# Designing a minibinder against Salinarimonas MutT

The target was the DNA mismatch repair protein MutT from Salinarimonas, or possibly one domain of it.

Target sequence: MNDEPRKQFGALPFRVDDEGRIEVMLVTSRETRRWVIPKGWPIRKLRPDETAAREAYEEAGLAGDISRDPYGVFTYDKRLKSRSFVPCTVDVFLMRVEKEQKRWPERDERERRWFDPQTAAELVDEPELSDLIAELPERLAARTGRLAKAVSGRG

Starting binder: QRKNMDYDEIDDFEYELNFAETTEDAKEFFKSEGFDDEKIEELAELWEKDPAEAKILFRKVLKQ

A model of the two together, with the target as the first chain:
């Protein structure tokens, strides 16, 4: 058994409403129907960010602007080969959603739904993912402040 | 810690396929999964050219 965690890539899809409030999209897992973010194994010939964007399309019918750099990471135990569990790390990329398709590959297998970040953080099972979701409004505000300051010091 | 008994066959299939480094590796995996020769050639060709689209096709076949 390889003790090294297996790597996945996921998208944290968000939108900003007319009043400046942030919402995030979650999807249900196929079997236990838990609220999660779109994520999956690496796809050959795609970068990590491209894989995350593809999973957002396949699982949630989303298109938009995905960041090249990870927003954060979380770990969870993944069930493989019937009863084995393997630790997985998921690199999470922020996706600003620009379009929601009405038909997409996994439409019949999963639900998708927008939530405010606090509610979404309470719905997901993974503590680290919950923290990443709950922190999003503050971190987006900080990124805006850093953009104002990046002219002076970000390399 | 409570074990999640849910087993996602599609996720497991995709995980195992990711060990394939060559088209021949992929064909051997598809054969081990019970696909016939004609389907194996179709799947392997798509896996080589467009892995993301191949994933969609695998899912359709596995759901049948």
């Amino acid at each position: 058994m390889n003790d090294e965690p297996r790597k996945q890539f996921g998208a944290l899809p968000f939108r900003v409403d007319d009043e400046g409030r942030i919402e995030v999209m979650l999807v249900t897992s196929r079997e236990t129907r838990r609220w999660v973010i779109p994520k999956g194994w690496p796809i050959r010939k795609l970068r990590p960010d491209e894989t995350a964007a593809r999973e957002a399309y396949e699982e949630a019918g989303l298109a938009g602007d995905i960041s090249r750099d990870p927003y954060g990471v979380f770990t969870y135990d993944k069930r493989l080969k019937s009863r084995s569990f393997v630790p997985c790390t998921v690199d999470v990329f922020l996706m600003r959603v620009e379009k929601e398709q009405k038909r997409w590959p996994e439409r019949d297998e999963r639900e998708r739904r927008w939530f405010d970040p606090q509610t979404a953080a309470e719905l997901v099972d993974e503590p680290e993912l919950s923290d990443l979701i709950a922190e999003l409004p503050e971190r987006l505000a900080a990124r805006t402040g850093r953009l104002a300051k990046a002219v002076s010091g970000r390399g | 810690q409570r074990k999640n008994m849910d087993y996602d066959e599609i996720d497991d299939f995709e995980y195992e396929l990711n060990f394939a480094e060559t088209t021949e590796d992929a064909k051997e995996f598809f054969k081990s999964e019970g696909f016939d020769d004609e389907k194996i050639e179709e799947l392997a060709e798509l896996w080589e050219k467009d892995p993301a689209e191949a994933k969609i096709l695998f899912r359709k076949v596995l759901k049948q």

All structures and binding effects described here were computed, not measured in a laboratory.

## Round 1: K3M, N18I and P51Q

With K3M, N18I and P51Q introduced, the binder's predicted affinity fell. In the binder's first helix, N18 had hydrogen-bonded to the backbone of target P42. Isoleucine's side chain cannot do that, and it lay against target W41 instead. In the fourth helix, Q51 added a hydrogen bond to target R44 but gave up proline's contact with target K45. Binder position 3 made no lasting contact either way. The starting binder remained the working design.

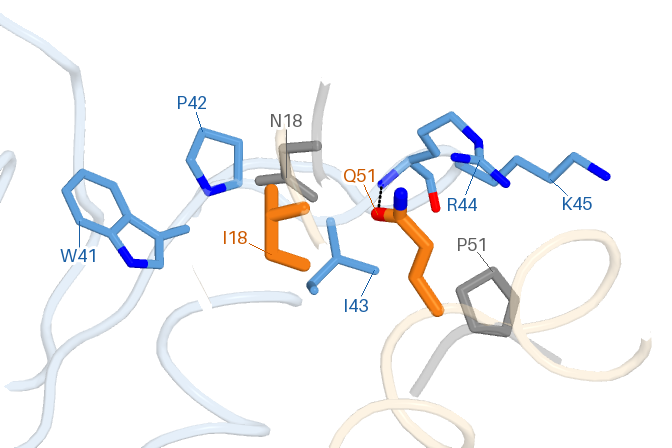
P51Q and N18I near target W41, P42, R44 and K45, with old side chains gray, new ones orange and target residues blue. Throughout, dashed lines are the polar contacts of just the one model drawn; only those that persist from model to model count as bonds in the text.

## Round 2: Y15V and R59D

As a variant of the working design, Y15V with R59D was predicted to bind far more weakly. No reliable pose emerged, so only the old contacts offer clues. Binder Y15 had rested against target R6, W41 and L80, hydrogen-bonding to R6. Binder R59 had formed salt bridges with target E58 and E106, which aspartate would probably repel. Both substitutions were dropped.

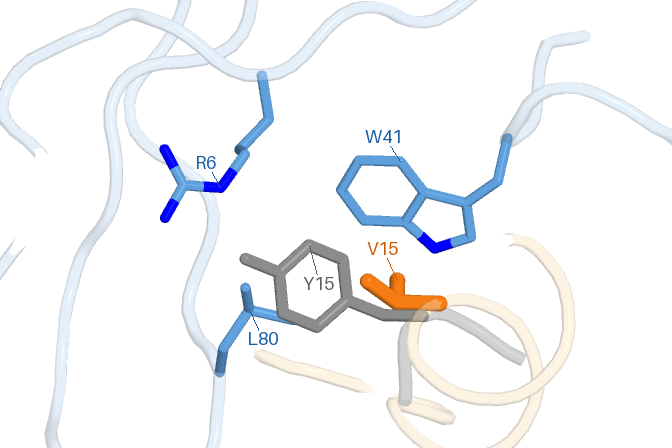
Y15V laid onto the earlier design's pose, beside target R6, W41 and L80.

## Round 3: E14I and A52W

Introducing E14I and A52W lowered predicted binding. Binder I14 packed against target W41, which glutamate had only grazed, and W52 reached beyond target R54 to I43, L46 and E55. But the pose shifted, breaking salt bridges from binder E53 to target R54 and from binder K55 to target E58. The added bulk may have cost more than it gained, and neither substitution was kept.

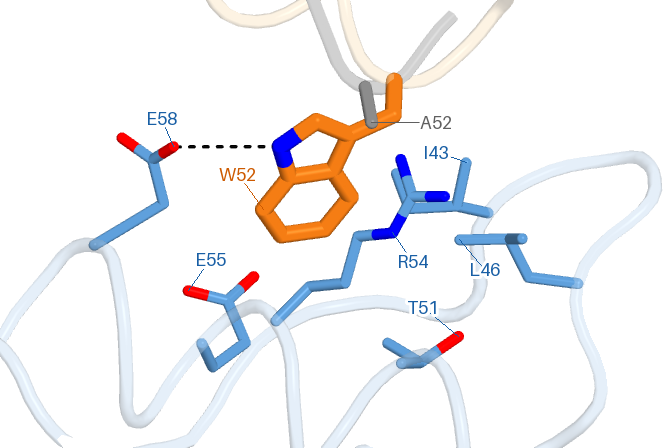
A52W among target I43, L46, R54 and E55.

## Round 4: N4Q, Y15V and E53W

With N4Q, Y15V and E53W introduced, predicted affinity dropped sharply. The complex could not be modelled with confidence, and the set was discarded. Binder N4 had been peripheral, but tryptophan could not reproduce E53's salt bridge to target R54. Y15V also appeared in round 2, casting suspicion on the loss of the tyrosine, though it was never tested alone.

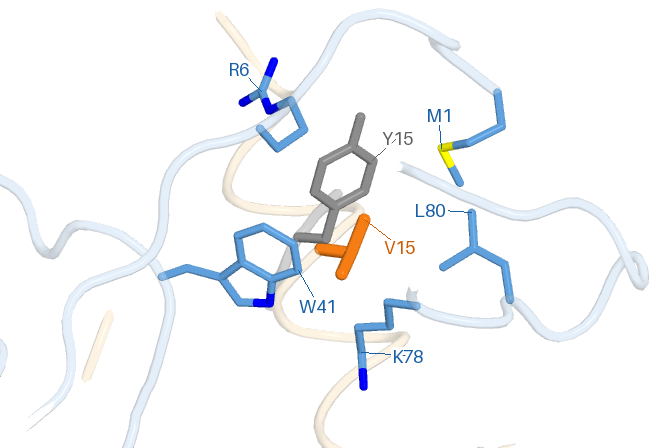
Y15V near target R6, W41 and L80.

## Round 5: E21K and K55R

The E21K and K55R variant was a stronger predicted binder and became the working design. Binder loop position 21 stayed off the interface. R55, like the lysine before it, lay against target I43 and paired with target E55 and E58, while the pose shifted. Arginine's broad charged tip may suit these glutamates better, but the similar contacts leave the cause unsettled.

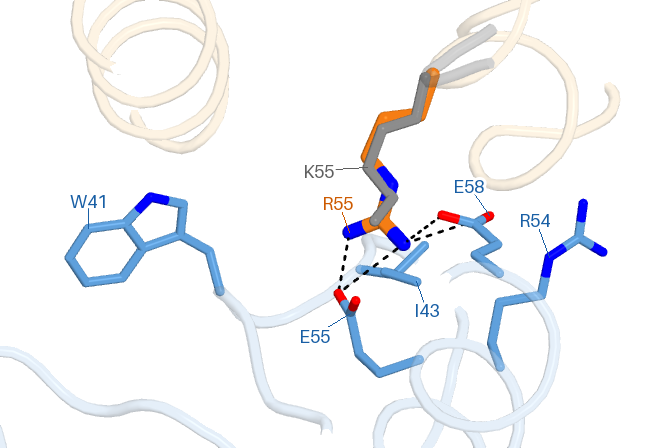
K55R beside target I43, E55 and E58.

## Round 6: N18S and A20V

Introducing N18S and A20V weakened predicted binding, so both were left behind. Binder S18 lost the hydrogen bond to target P42's backbone, plausibly because serine is too short. V20, in the following loop, only brushed target R44, where alanine had made no lasting contact. The pose moved, and binder Y7 came away from target R30 and E109.

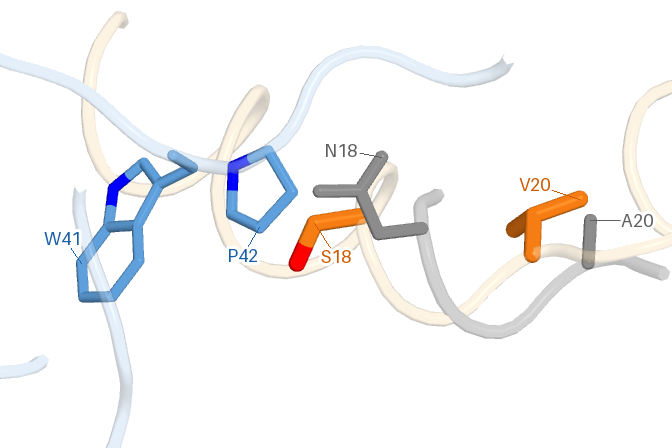
N18S and A20V, shown with target W41 and P42.

## Round 7: A20V and I56V

With A20V and I56V introduced, computed affinity fell steeply, and the pair was rejected. Binder V20 had no stable target contact, and V56, in the fourth helix, skimmed target R54 and E58 much as isoleucine had. The pose shifted and binder Y7 left target E109, but such small differences hardly explain so large a loss.

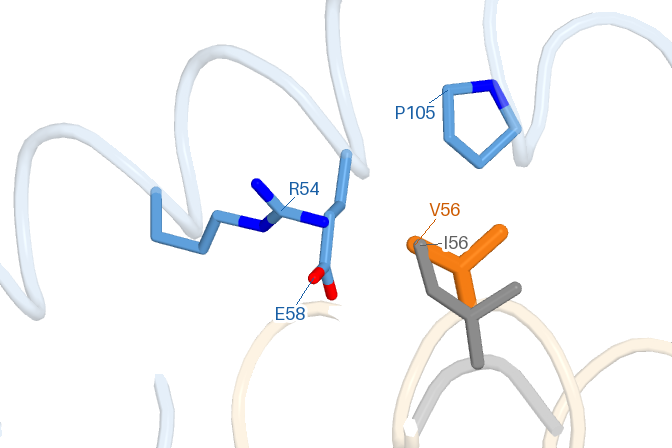
I56V near target R54, E58 and P105.

## Round 8: E33L and I56V

The variant carrying E33L and I56V was predicted to bind far more strongly, and it became the working design. This time binder V56 settled against target E58, and binder A52 gained contact with target I43. Position 33, in the binder's second helix, stayed clear of the target, so any effect there was presumably indirect. I56V had now given opposite results with different partners and could not take the credit alone.

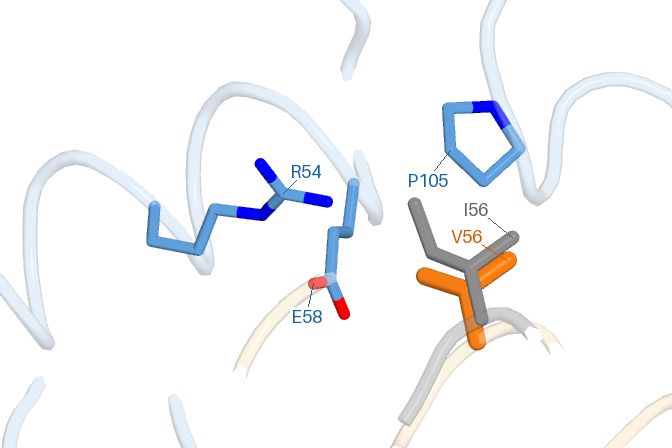
I56V alongside target R54, E58 and P105.

## Round 9: Y7D, A52G and R55K

Introducing Y7D, A52G and R55K reduced predicted binding, and none was retained. Binder Y7 had spanned target R30, E31 and E109; aspartate gained a salt bridge to R30 but lost E109. Binder G52 hydrogen-bonded to target R54 through its backbone, giving up alanine's packing against I43 and R54. K55 kept arginine's partners, although binder R59 lost its salt bridge to target E58.

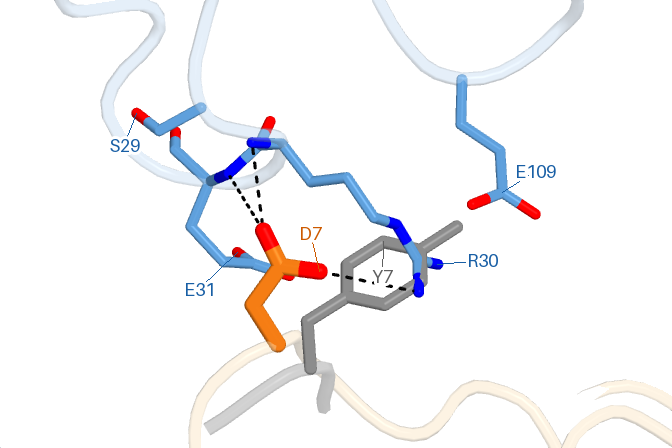
Y7D near target R30, E31 and E109.

## Round 10: N18F and D50W

With N18F and D50W introduced, predicted affinity fell heavily. No trustworthy pose was found, and both were dropped. Binder D50 had sat in a loop without a lasting target partner. Phenylalanine, like isoleucine and serine earlier, replaced an amide that bonded to target P42's backbone. That bond probably matters, although position 18 never changed alone.

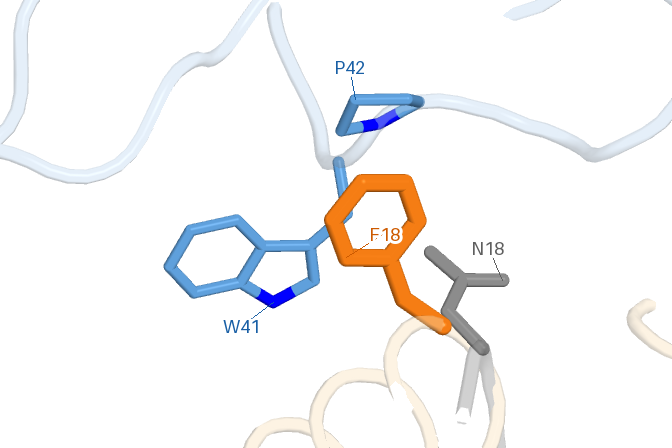
N18F beside target W41 and P42.

## Round 11: D11Y and R55N

The D11Y and R55N variant was a much weaker predicted binder and was set aside. Binder Y11 found a hydrogen bond to target K39's backbone but forfeited aspartate's salt bridges with R30 and K78. Short, neutral N55 lost those with target E55 and E58 and scarcely reached I43. Removing charge pairs from both interface helices probably explains the result.

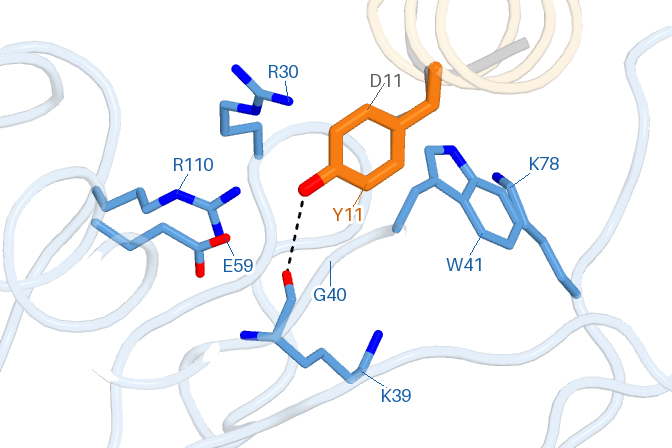
D11Y among target R30, K39, W41 and K78.

## Round 12: E53R and K63S

Introducing E53R and K63S lowered predicted binding, leaving the working design unchanged. Binder E53 had paired with target R54, and binder K63 with target E109. Neither replacement held a contact, as might be expected when arginine meets a like charge and serine offers none. A new salt bridge from binder E48 to target R44 apparently did not compensate.

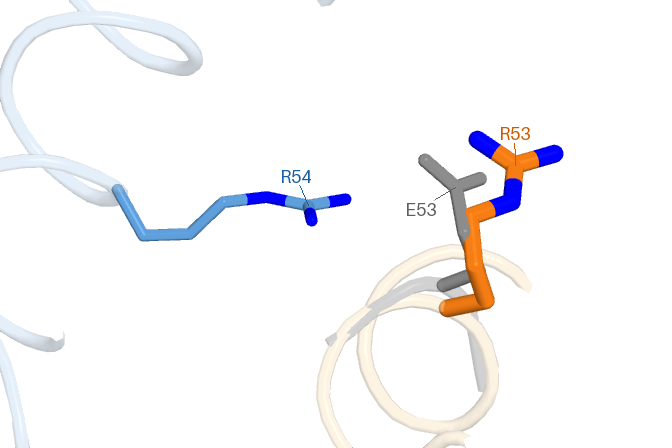
E53R near target R54.

## Round 13: D12E, E16Q and E28K

With D12E, E16Q and E28K introduced, predicted affinity rose, and all were carried into the working design. Binder D12 had lain against target L80 and K81, hydrogen-bonding to K81's backbone. The longer glutamate traded these contacts for a salt bridge with target R6. That is a plausible source of the gain, though binder positions 16 and 28, both off the interface, may have contributed indirectly.

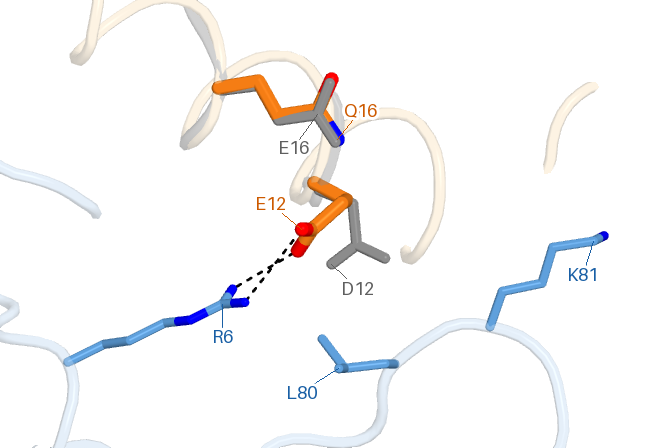
D12E and E16Q, shown with target R6, L80 and K81.

## Round 14: E53P and V56K

As a variant of the working design, E53P with V56K was predicted to bind far less well. Binder P53 lost the salt bridge to target R54, and proline may also have strained the fourth helix. Binder K56, despite its charge, only grazed target E58, a contact as marginal as valine's had become. Binder R55 also left target I43. The pair was discarded.

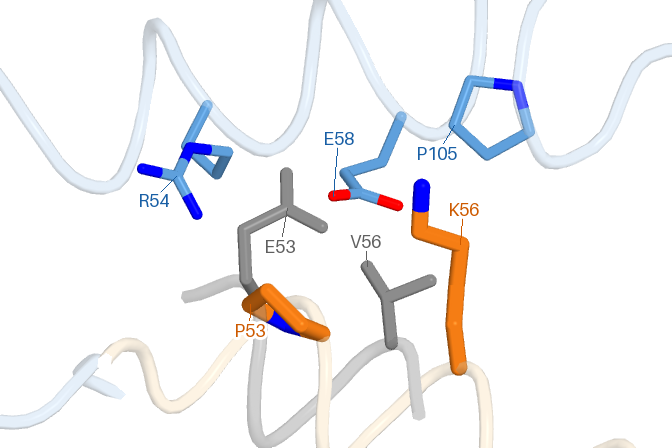
V56K and E53P near target R54, E58 and P105.

## Round 15: E9D and A52G

Introducing E9D and A52G weakened predicted binding, and neither was adopted. Binder D9 still touched target K81 but lost glutamate's salt bridge to it. As in round 9, binder G52 exchanged packing against target I43 and R54 for a backbone hydrogen bond. Alanine's methyl group may both fill this spot and steady the helix.

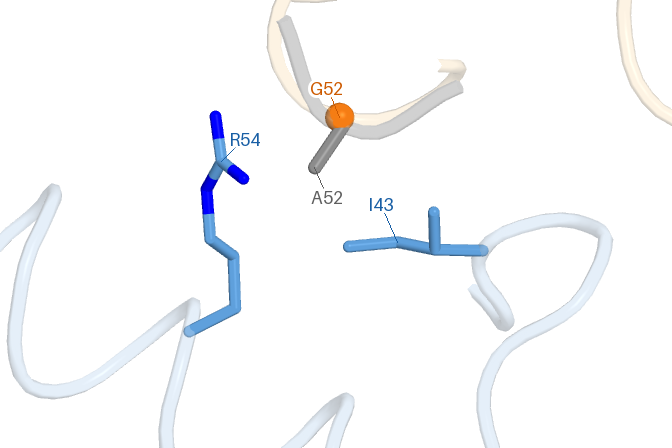
A52G beside target I43 and R54.

## Round 16: E9D and R55W

With E9D and R55W introduced, predicted affinity fell a long way, so both were rejected. Here binder D9 kept the salt bridge to target K81. Binder W55 still lay against target I43 but had no charge for E55 and E58, making it the likelier cause. Binder D11 also lost its salt bridge to target R30.

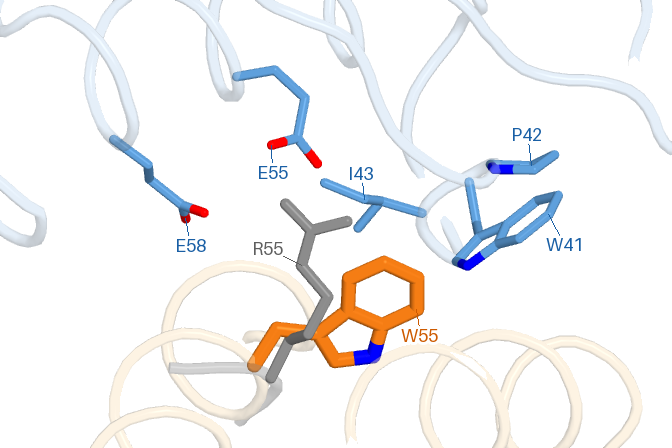
R55W near target I43, E55 and E58.

## Round 17: Y7V, E12K and R59L

The Y7V, E12K and R59L variant was a far weaker predicted binder and was not kept. With no dependable pose, the explanation is tentative. Valine removed the binder ring that had covered target R30, E31 and E109. Lysine reversed the charge facing target R6, and leucine removed the charge paired with target E58 and E106.

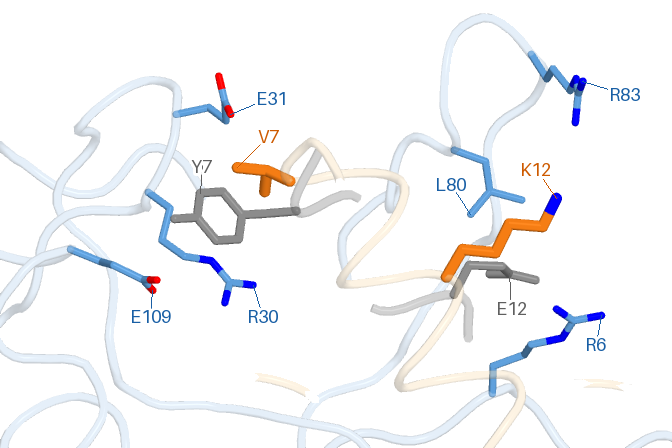
Y7V and E12K, shown with target R6, R30, E31 and E109.

## The final design

The best design was the one from round 13, carrying D12E, E16Q, E21K, E28K, E33L, K55R and I56V. It was predicted to bind far better than the starting binder, with a confidently modelled interface.

Final binder: QRKNMDYDEIDEFEYQLNFAKTTEDAKKFFKSLGFDDEKIEELAELWEKDPAEARVLFRKVLKQ

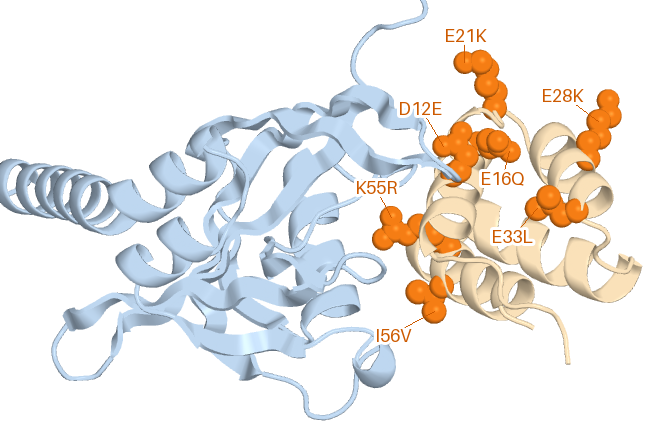
The whole final complex, with the target pale blue, the binder pale orange and side chains that differ from the start as orange spheres.

## What this target wants from a binder

Every substitution came in a group, so lessons about single positions are inferences. Chiefly, the predictions favor matched charges. The binder's first helix offered acids to a basic surface: D8 to target R79, E9 to K81, D11 to R30 and K78, and E12 to R6. The fourth helix offered E53 to target R54, then long basic side chains to an acidic patch: R55 to target E55 and E58, R59 to E58 and E106, and K63 to E109.

Around those pairs, the predictions favor tyrosines at binder positions 7 and 15, asparagine at 18 for target P42's backbone, and alanine at 52 against target I43 and R54. Binder W47, E48 and P51 held target R44 and K45, though the first two were never varied.

The predictions argue against removing or reversing the paired charges, shrinking the tyrosines, replacing N18, or putting glycine or tryptophan at binder position 52. Extra hydrophobic contact did not rescue variants that lost salt bridges.